Nanobody mutations against a cupin type-2 domain-containing protein

The target is a cupin type-2 domain-containing protein: MQPTLVPLKVEKDWGHEIWLANNEEENYCGKILCIEQGHSSSMHFHAEKHETFYILEGELRIEMIDTETTEKSWQHLHEGETFVIERFVPHQLSPAGESPVKFIEISTFHRDEDSFRVWR

The starting binder is a nanobody, numbered sequentially like the target: QVQLAESGGGLVQPGGSLRLSCSASGGFLVIISMGWYRQAPGKQRELVASISLSEGPTTNYADSVKGRFTISRDNVEKRVYLEMNNLKPEDTAVYYCNAEVRLKDYWGQGTQVTVSS

Structure prediction before any mutation:
């Protein structure tokens, strides 16, 4: 009988993450993220991790950079919508509305050695 | 375009030390790793040391320099350093800064390191 597990809560300057799973051998990761109003994630990218977001509460703004043209673009996601972040796409996440945003990240295995910030 | 600028090369006696510096500039940079390669006369260019620019950085060293050379990075100044200690005549080469951006390699102009006996 497998024991029940307690998810890892990770505090961030912008809010928090709840890590539901991060399985290296089976290559999957699931997190719940909450970003407080007035805050944003770093502008970052992954070389190996492939991820999809699903919006639980509030609205998510995703700012992205096209590294070939250096042009910025953005997306606005509402509750119940999904969006895929491709590898090597820099992205920065923030609440799009006036309340915090809560969303699920579904991805392949996460490791800090695969998280990169954009140098400017 | 990524632009790399090296500094810190020169002439040094065996057993001496040098520190190479490389800065990266140009737009928005999605750099995976930076490092140093070297090429001595009549030889192929070889990896000396590399460092990933990830949040959990990893380093890699050529066997010939392990314990003598140390690579490091400064994310604020956008620089990578190679500290070279206990230099030997066989370390004499042109040292090139390298940056891997998305699966392409970018190179500096090279800086000469000469270790005279």
């Amino acid at each position: 009988m497998q024991p029940t597990l307690v998810p890892l809560k990770v505090e961030k300057d912008w809010g928090h993450e709840i890590w539901l799973a991060n399985n290296e051998e089976e290559n999957y990761c699931g997190k719940i993220l909450c970003i407080e109003q007035g805050h944003s994630s770093s502008m970052h990218f992954h070389a190996e991790k492939h991820e999809t977001f699903y919006i639980l509460e509030g609205e998510l703004r995703i700012e992205m950079i096209d590294t070939e043209t250096t042009e910025k673009s953005w997306q606005h996601l509402h509750e119940g919508e999904t969006f895929v972040i491709e590898r090597f796409v820099p992205h920065q996440l923030s609440p799009a509305g006036e309340s915090p945003v809560k969303f699920i990240e579904i991805s392949t295995f996460h490791r800090d050695e695969d998280s990169f910030r954009v140098w400017r | 375009q990524v632009q790399l600028a090296e500094s810190g090369g020169g002439l040094v006696q065996p057993g001496g030390s040098l520190r190479l510096s490389c800065s990266a500039s140009g737009g928005f940079l999605v750099i995976i790793s930076m490092g140093w390669y070297r090429q001595a006369p009549g030889k192929q260019r070889e990896l000396v040391a590399s460092i990933s620019l990830s949040e959990g950085p990893t380093t890699n060293y050529a066997d010939s320099v392990k314990g003598r050379f140390t690579i490091s990075r400064d994310n604020v100044e956008k620089r990578v350093y190679l500290e070279m200690n206990n230099l030997k005549p066989e370390d004499t080469a042109v040292y090139y800064c390298n940056a891997e951006v998305r699966l392409k390699d970018y190179w500096g102009q090279g800086t000469q390191v000469t270790v005279s006996s």

All structures and binding effects here are computed predictions, not laboratory measurements.

1. Do I31W, I32W and S54Q undermine what the starting design, our first baseline, does well against the target? Prediction: yes, severely. In the binder's CDR1 loop, I31 rests on target W119 and I32 on target F45, F88 and F116, while S54 in CDR2 hydrogen-bonds to the backbone of target E113. The variant cannot be placed reliably on the target. Three larger side chains may crowd the interface, but none can be blamed alone.

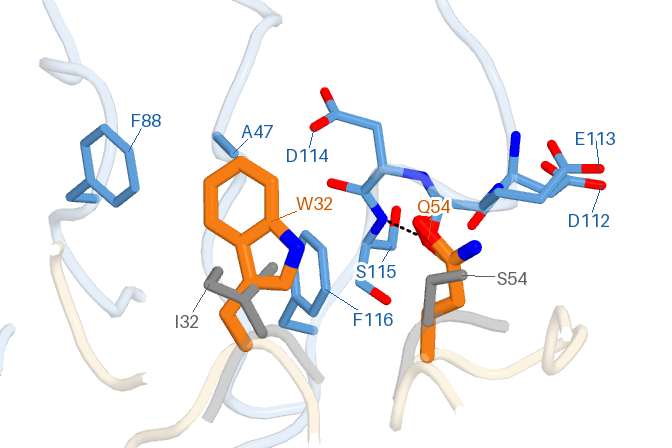
S54Q and I32W near target F88, E113 and F116, with old side chains gray, new ones orange and target residues blue. The close-ups each come from a single predicted structure, whose polar contacts are dashed; the description keeps to bonds found in a majority of the models.

2. Do S54A and R102K strengthen the binder's hold on the target? Prediction: yes, they strengthen it, and this variant becomes the baseline. Binder A54 gives up serine's hydrogen bond but still lies against target E113 and F116. In CDR3, K102 meets target F88 as arginine did. Elsewhere, binder E55 loses its backbone hydrogen bond to target D112. A small nonpolar residue may suit position 54, though the contacts do not clearly explain the gain.

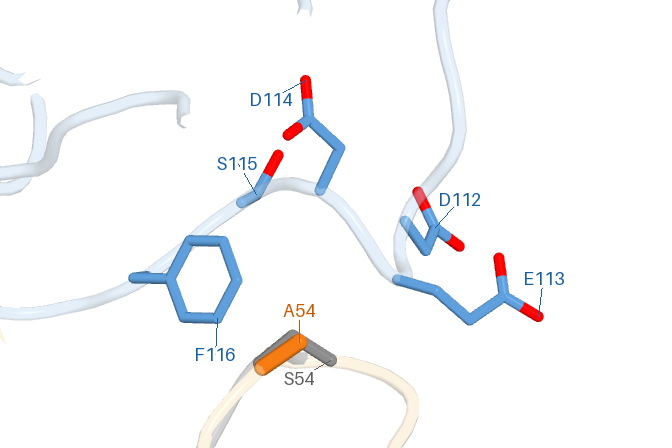
S54A beside target E113 and F116.

3. Is the I32W variant a poorer binder than the baseline? Prediction: yes, far poorer. Binder I32 nestles against target F88 and F116, whereas tryptophan leaves no dependable binding arrangement. Both side chains are hydrophobic, so size or shape is the likely problem.

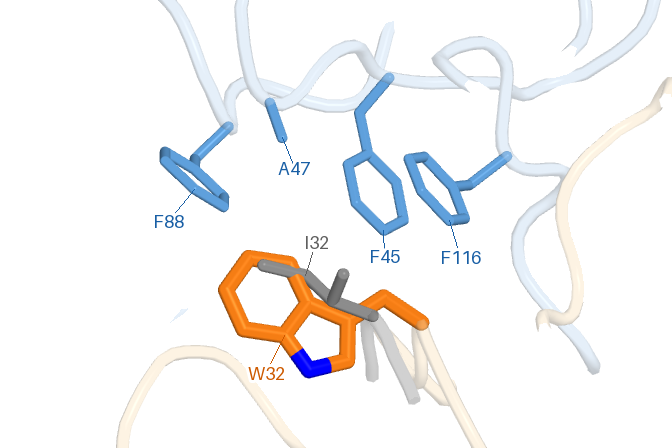
I32W near target F45, F88 and F116.

4. Would A54I with K102I count as affinity maturation? Prediction: no, the pair sharply erodes affinity. Binder A54 touches target E113 and F116, and binder K102 touches target F88, but the variant's placement is too uncertain to assign contacts. A branched side chain may be too large at 54, although the loss of lysine could also matter.

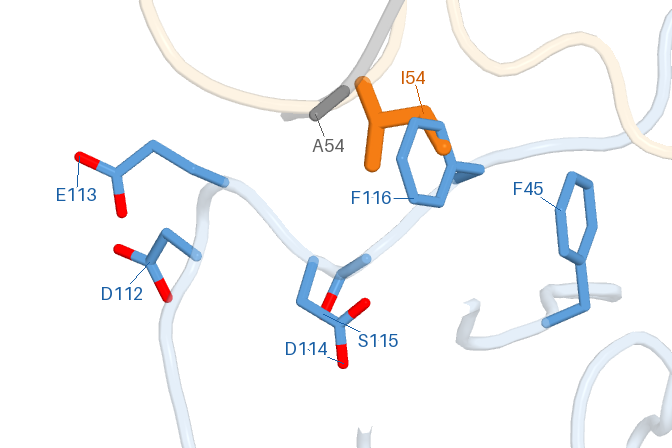
A54I near target E113 and F116, with the variant laid onto the earlier design's pose.

5. After G56V, does binding to the target go down? Prediction: no, it goes up, and V56 joins the baseline. Glycine at this CDR2 position only grazes target D112 and E113. Valine settles against both, and binder E55 gains contact with target R117. The added side chain probably fills space that glycine leaves empty.

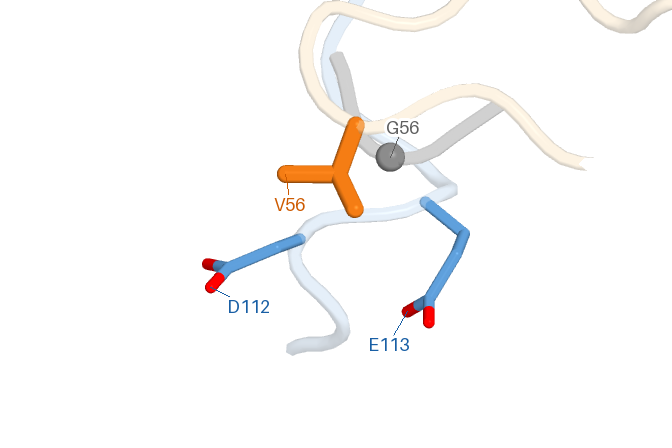
G56V beside target D112 and E113.

6. Do G27E, F28A and L29F in CDR1 make a better, worse or equivalent binder? Prediction: a worse binder. Binder F28 spans target I65, T70, K72, V118 and R120, whereas alanine merely brushes target W119. Binder F29 keeps leucine's backbone hydrogen bond to target W119 and takes over part of the vacated patch, apparently without making up the loss. Binder position 27 stays peripheral.

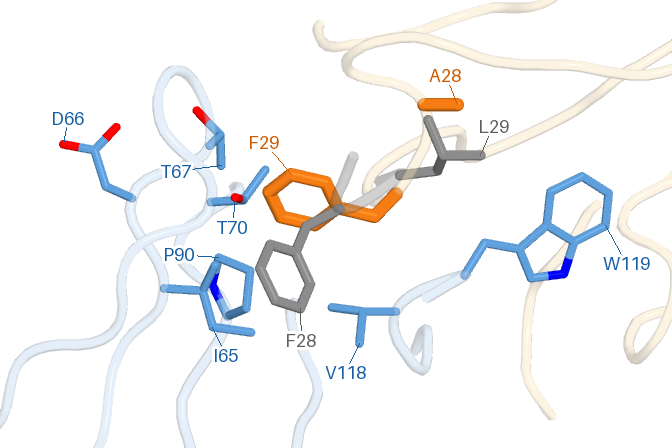
L29F and F28A near target I65, T70, V118 and W119.

7. Do F28Y and V56S undermine what the baseline does well? Prediction: no, the variant keeps pace, but it is not carried forward. Binder Y28 retains most of the ring's contacts, losing target K72 while hydrogen-bonding to target R120. Binder S56, like valine, lies against target D112 and E113. Similar packing may explain the similar result.

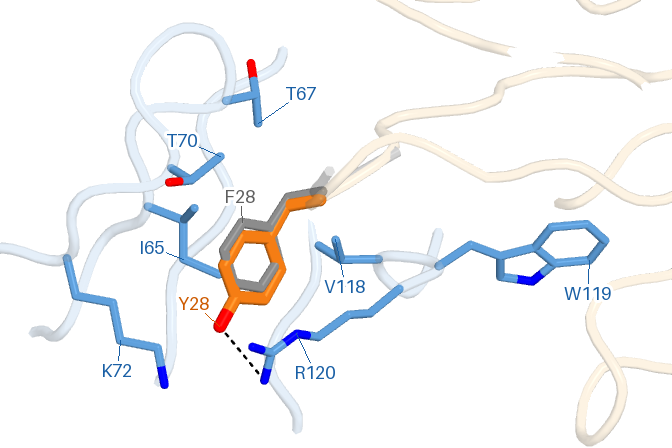
F28Y near target I65, K72, V118 and R120.

8. Do L29K, V56S and T58N strengthen the binder's hold? Prediction: no, binding gets weaker. Binder K29 preserves the packing and backbone hydrogen bond with target W119. In CDR2, S56 still meets target D112 and E113, and position 58 still skims target E113. These contacts do not explain the decline, though lysine's charge may suit the tryptophan surface less well than leucine does.

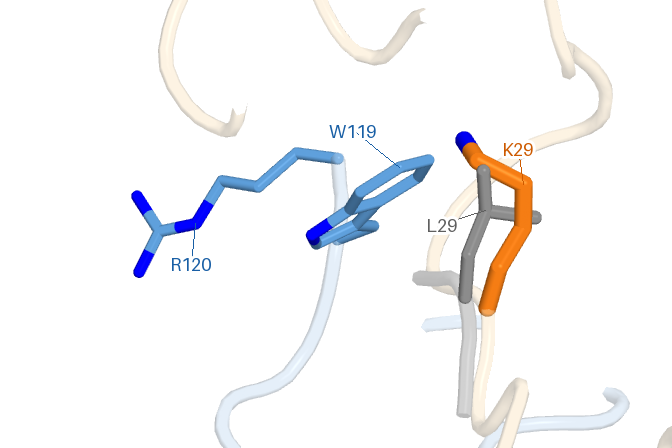
L29K beside target W119 and R120.

9. Is the A54T variant a poorer binder than the baseline? Prediction: yes, much poorer. Threonine still touches target E113 and F116, but binder E55 loses its backbone hydrogen bond to target S115, and binder V56 leaves target D112 and E113. The branched side chain seems to push CDR2 away, outweighing new hydrogen bonds from binder framework residues N75 and K78.

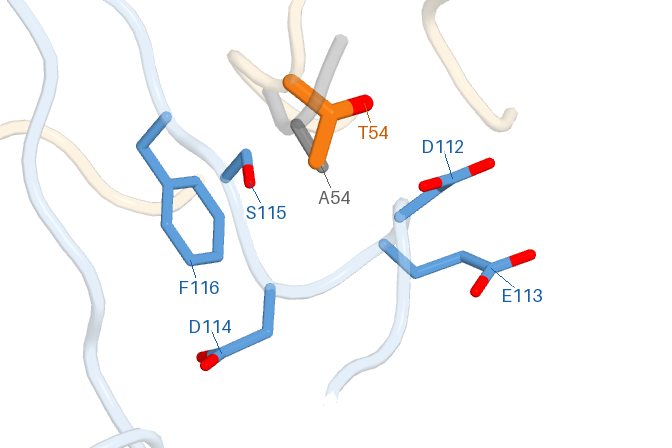
A54T beside the target stretch from D112 to F116.

10. Would G27K count as an affinity-maturing mutation? Prediction: no, affinity stays flat, and the baseline stands. Lysine reaches target T70, which glycine hardly touches, and binder F28 and N75 gain hydrogen bonds to target W119. Extra contacts need not bring a net gain, perhaps because they replace interactions with water.

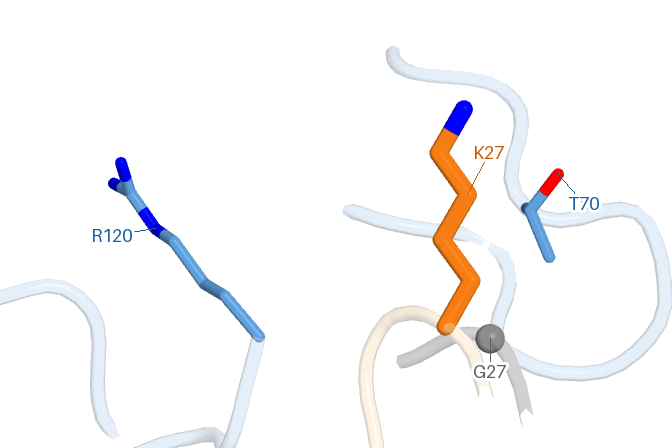
G27K near target T70 and R120.

11. After V30F, I31L and L103N, does binding go down? Prediction: no, it goes up, and all three enter the baseline. Binder F30 keeps valine's contacts with target F45, T67 and P90 and extends to target I65 and V118. Binder L31 rests on target W119, which isoleucine only grazed in the preceding baseline. Position 103 in CDR3 has no lasting contact either way. Fuller hydrophobic packing by CDR1 is a plausible cause, but no mutation is tested alone.

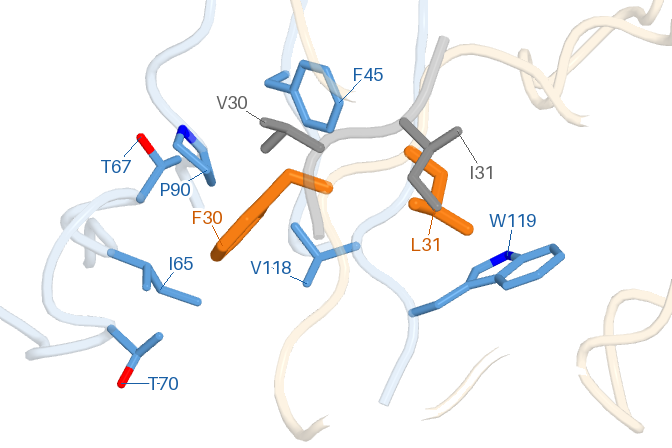
V30F and I31L near target F45, I65, P90, V118 and W119.

12. Do F28N, L53V and V56D make a better, worse or equivalent binder? Prediction: a far worse binder. Binder N28 keeps target V118 but loses target I65, K72 and R120. In CDR2, V53 still meets target W119, while D56 brings a negative charge close to target E113. Lost packing and repulsion may both contribute.

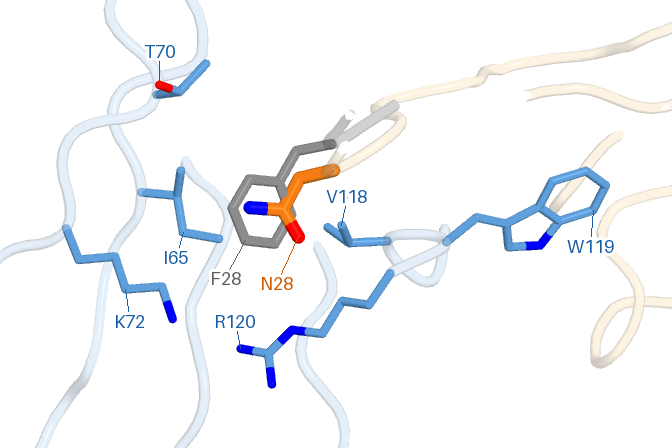
F28N near target I65, K72, V118 and R120.

13. Do F28V, L53F and V101R undermine what the baseline does well? Prediction: no, the variant keeps pace without replacing it. Binder position 28 loses its steady contacts, and binder positions 31, 34 and 53 no longer press on target W119. In CDR3, however, previously unengaged position 101 now hydrogen-bonds to the backbone of target T67, and binder R101 and K104 form salt bridges with target E68. These gains may offset the lost packing.

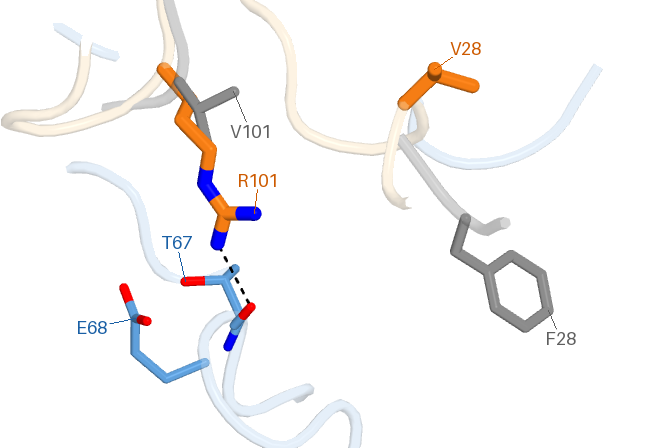
F28V and V101R with target T67 and E68, the old binder laid onto the new pose.

14. Do F30Y, L53Y and K102R strengthen the binder's hold? Prediction: no, binding gets much weaker. Binder Y30 loses phenylalanine's reach to target I65 and V118. Binder Y53 and R102 keep target W119 and F88, respectively, but binder L29 and M34 lose their packing against that tryptophan. Added hydroxyls or bulk may fit these largely nonpolar surfaces poorly, though the effects cannot be separated.

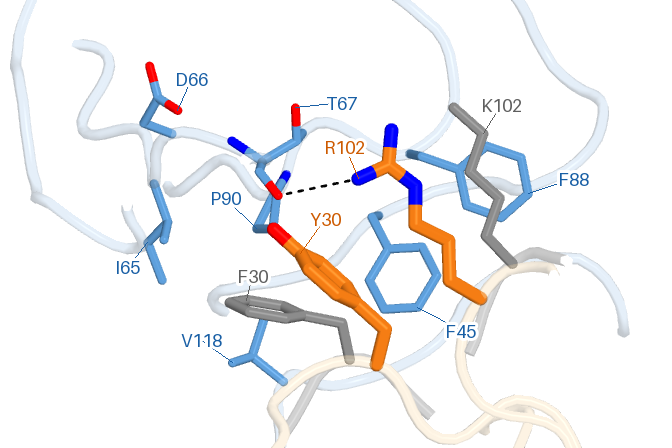
F30Y and K102R near target F45, I65, F88 and V118.

15. Is the L53F variant a poorer binder than the baseline? Prediction: yes, a poorer binder. Phenylalanine touches target W119 as leucine does, yet binder F28 loses target I65, K72 and V118. The larger ring appears to shift CDR1, and new contacts from binder L29 and I32 seem not to compensate.

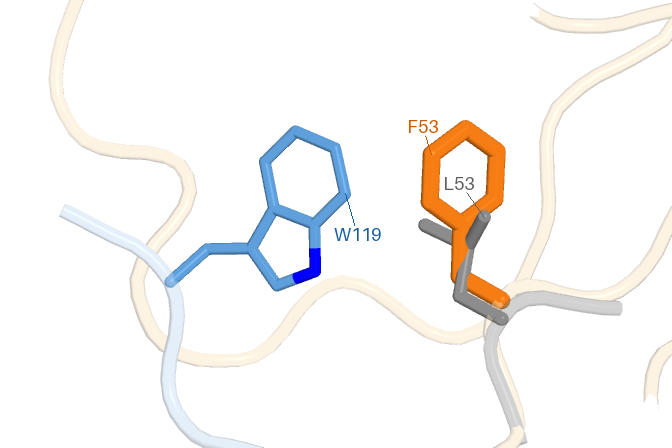
L53F beside target W119.

16. Would L53F with E100K count as affinity maturation? Prediction: no, the pair erodes affinity. Here binder F53 leaves target W119 and only skims target F116, while binder F28 loses the same contacts as in variant 15. Position 100 in CDR3 has no steady contact before or after, so the decline probably reflects L53F.

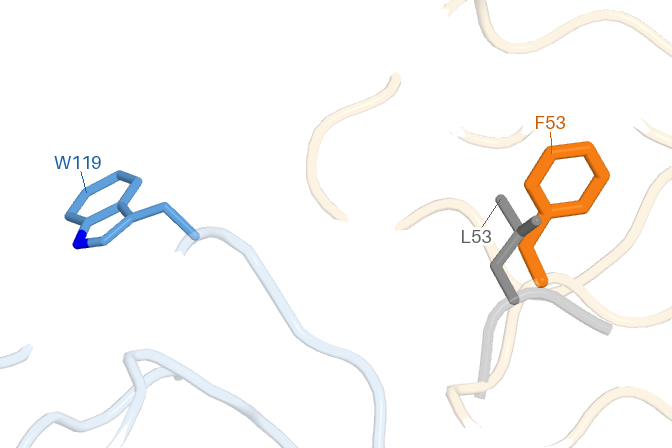
L53F shown with target W119.

17. After D105E, does binding go down? Prediction: no, it stays level, and the baseline is retained. Neither side chain at this CDR3 position makes lasting contact with the target, and the charge is unchanged, which likely explains the lack of effect.

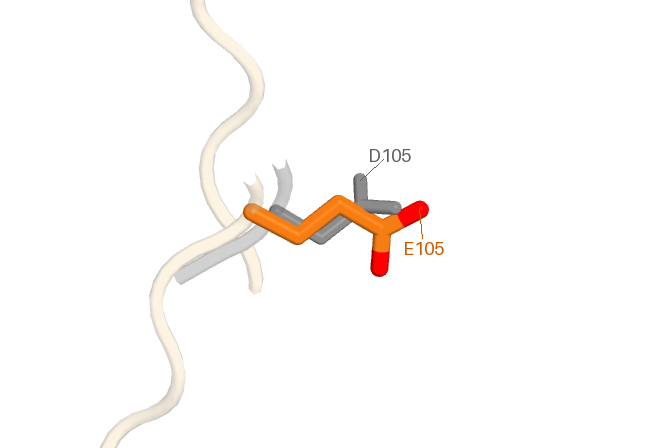
D105E, with no target residue close enough to draw.

18. Do F30W, L31V and V56D make a better, worse or equivalent binder? Prediction: a worse binder. Binder W30 adds contacts with target T70 and F88, including a hydrogen bond to the latter's backbone, but binder F28 loses target I65 and K72. Binder V31 stays on target W119. Binder D56 loses valine's backbone hydrogen bond to target D112 and sits near the negative charges of target D112 and E113. Crowding in CDR1 and repulsion in CDR2 are both possible causes.

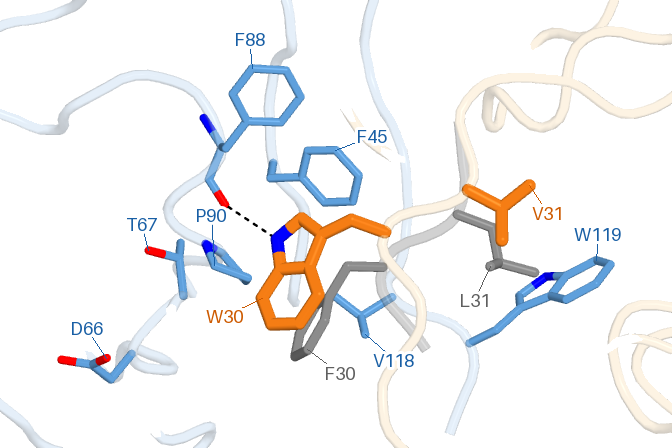
F30W and L31V near target F45, F88, P90 and W119.

The best design overall is variant 11, which carries V30F, I31L, S54A, G56V, R102K and L103N. It is predicted to bind far better than the starting design, with moderate confidence in the modelled interface.

Its sequence is: QVQLAESGGGLVQPGGSLRLSCSASGGFLFLISMGWYRQAPGKQRELVASISLAEVPTTNYADSVKGRFTISRDNVEKRVYLEMNNLKPEDTAVYYCNAEVKNKDYWGQGTQVTVSS

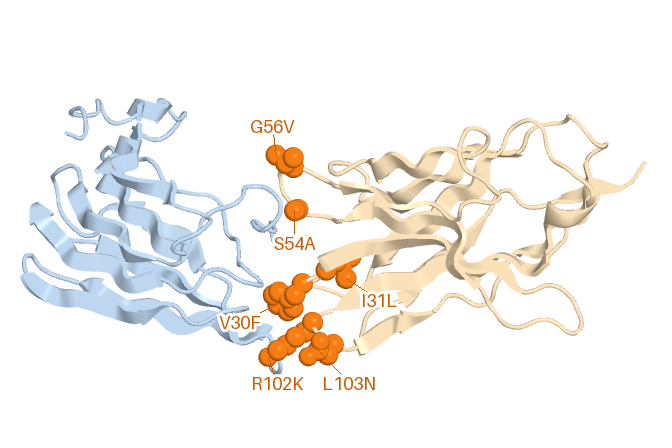
The final complex, with the target pale blue, the binder pale orange and side chains that differ from the start as orange spheres.

Against this target, the predictions favor a largely hydrophobic interface carried by CDR1 and CDR2. Binder F28 and F30 cover the patch around target I65 and V118, and the aliphatic binder I32 fits against target F88 and F116. Binder L29, L31, M34, L53 and K78 gather around target W119, with L29 adding a backbone hydrogen bond. Along the target loop from D112 to F116, the favored binder residues are a small alanine at 54 and a compact, uncharged valine at 56, with backbone hydrogen bonds from positions 55 and 56. Binder K102 rests on target F88, and positive CDR3 residues near target E68 may offer an alternative contact.

The predictions argue most directly against tryptophan at binder position 32, phenylalanine at 53 and even the modest bulk of threonine at 54. With less certainty, because the mutations come in groups, they also disfavor aspartate at 56, tyrosine or tryptophan at 30, and removing the ring at 28 without gaining contacts elsewhere.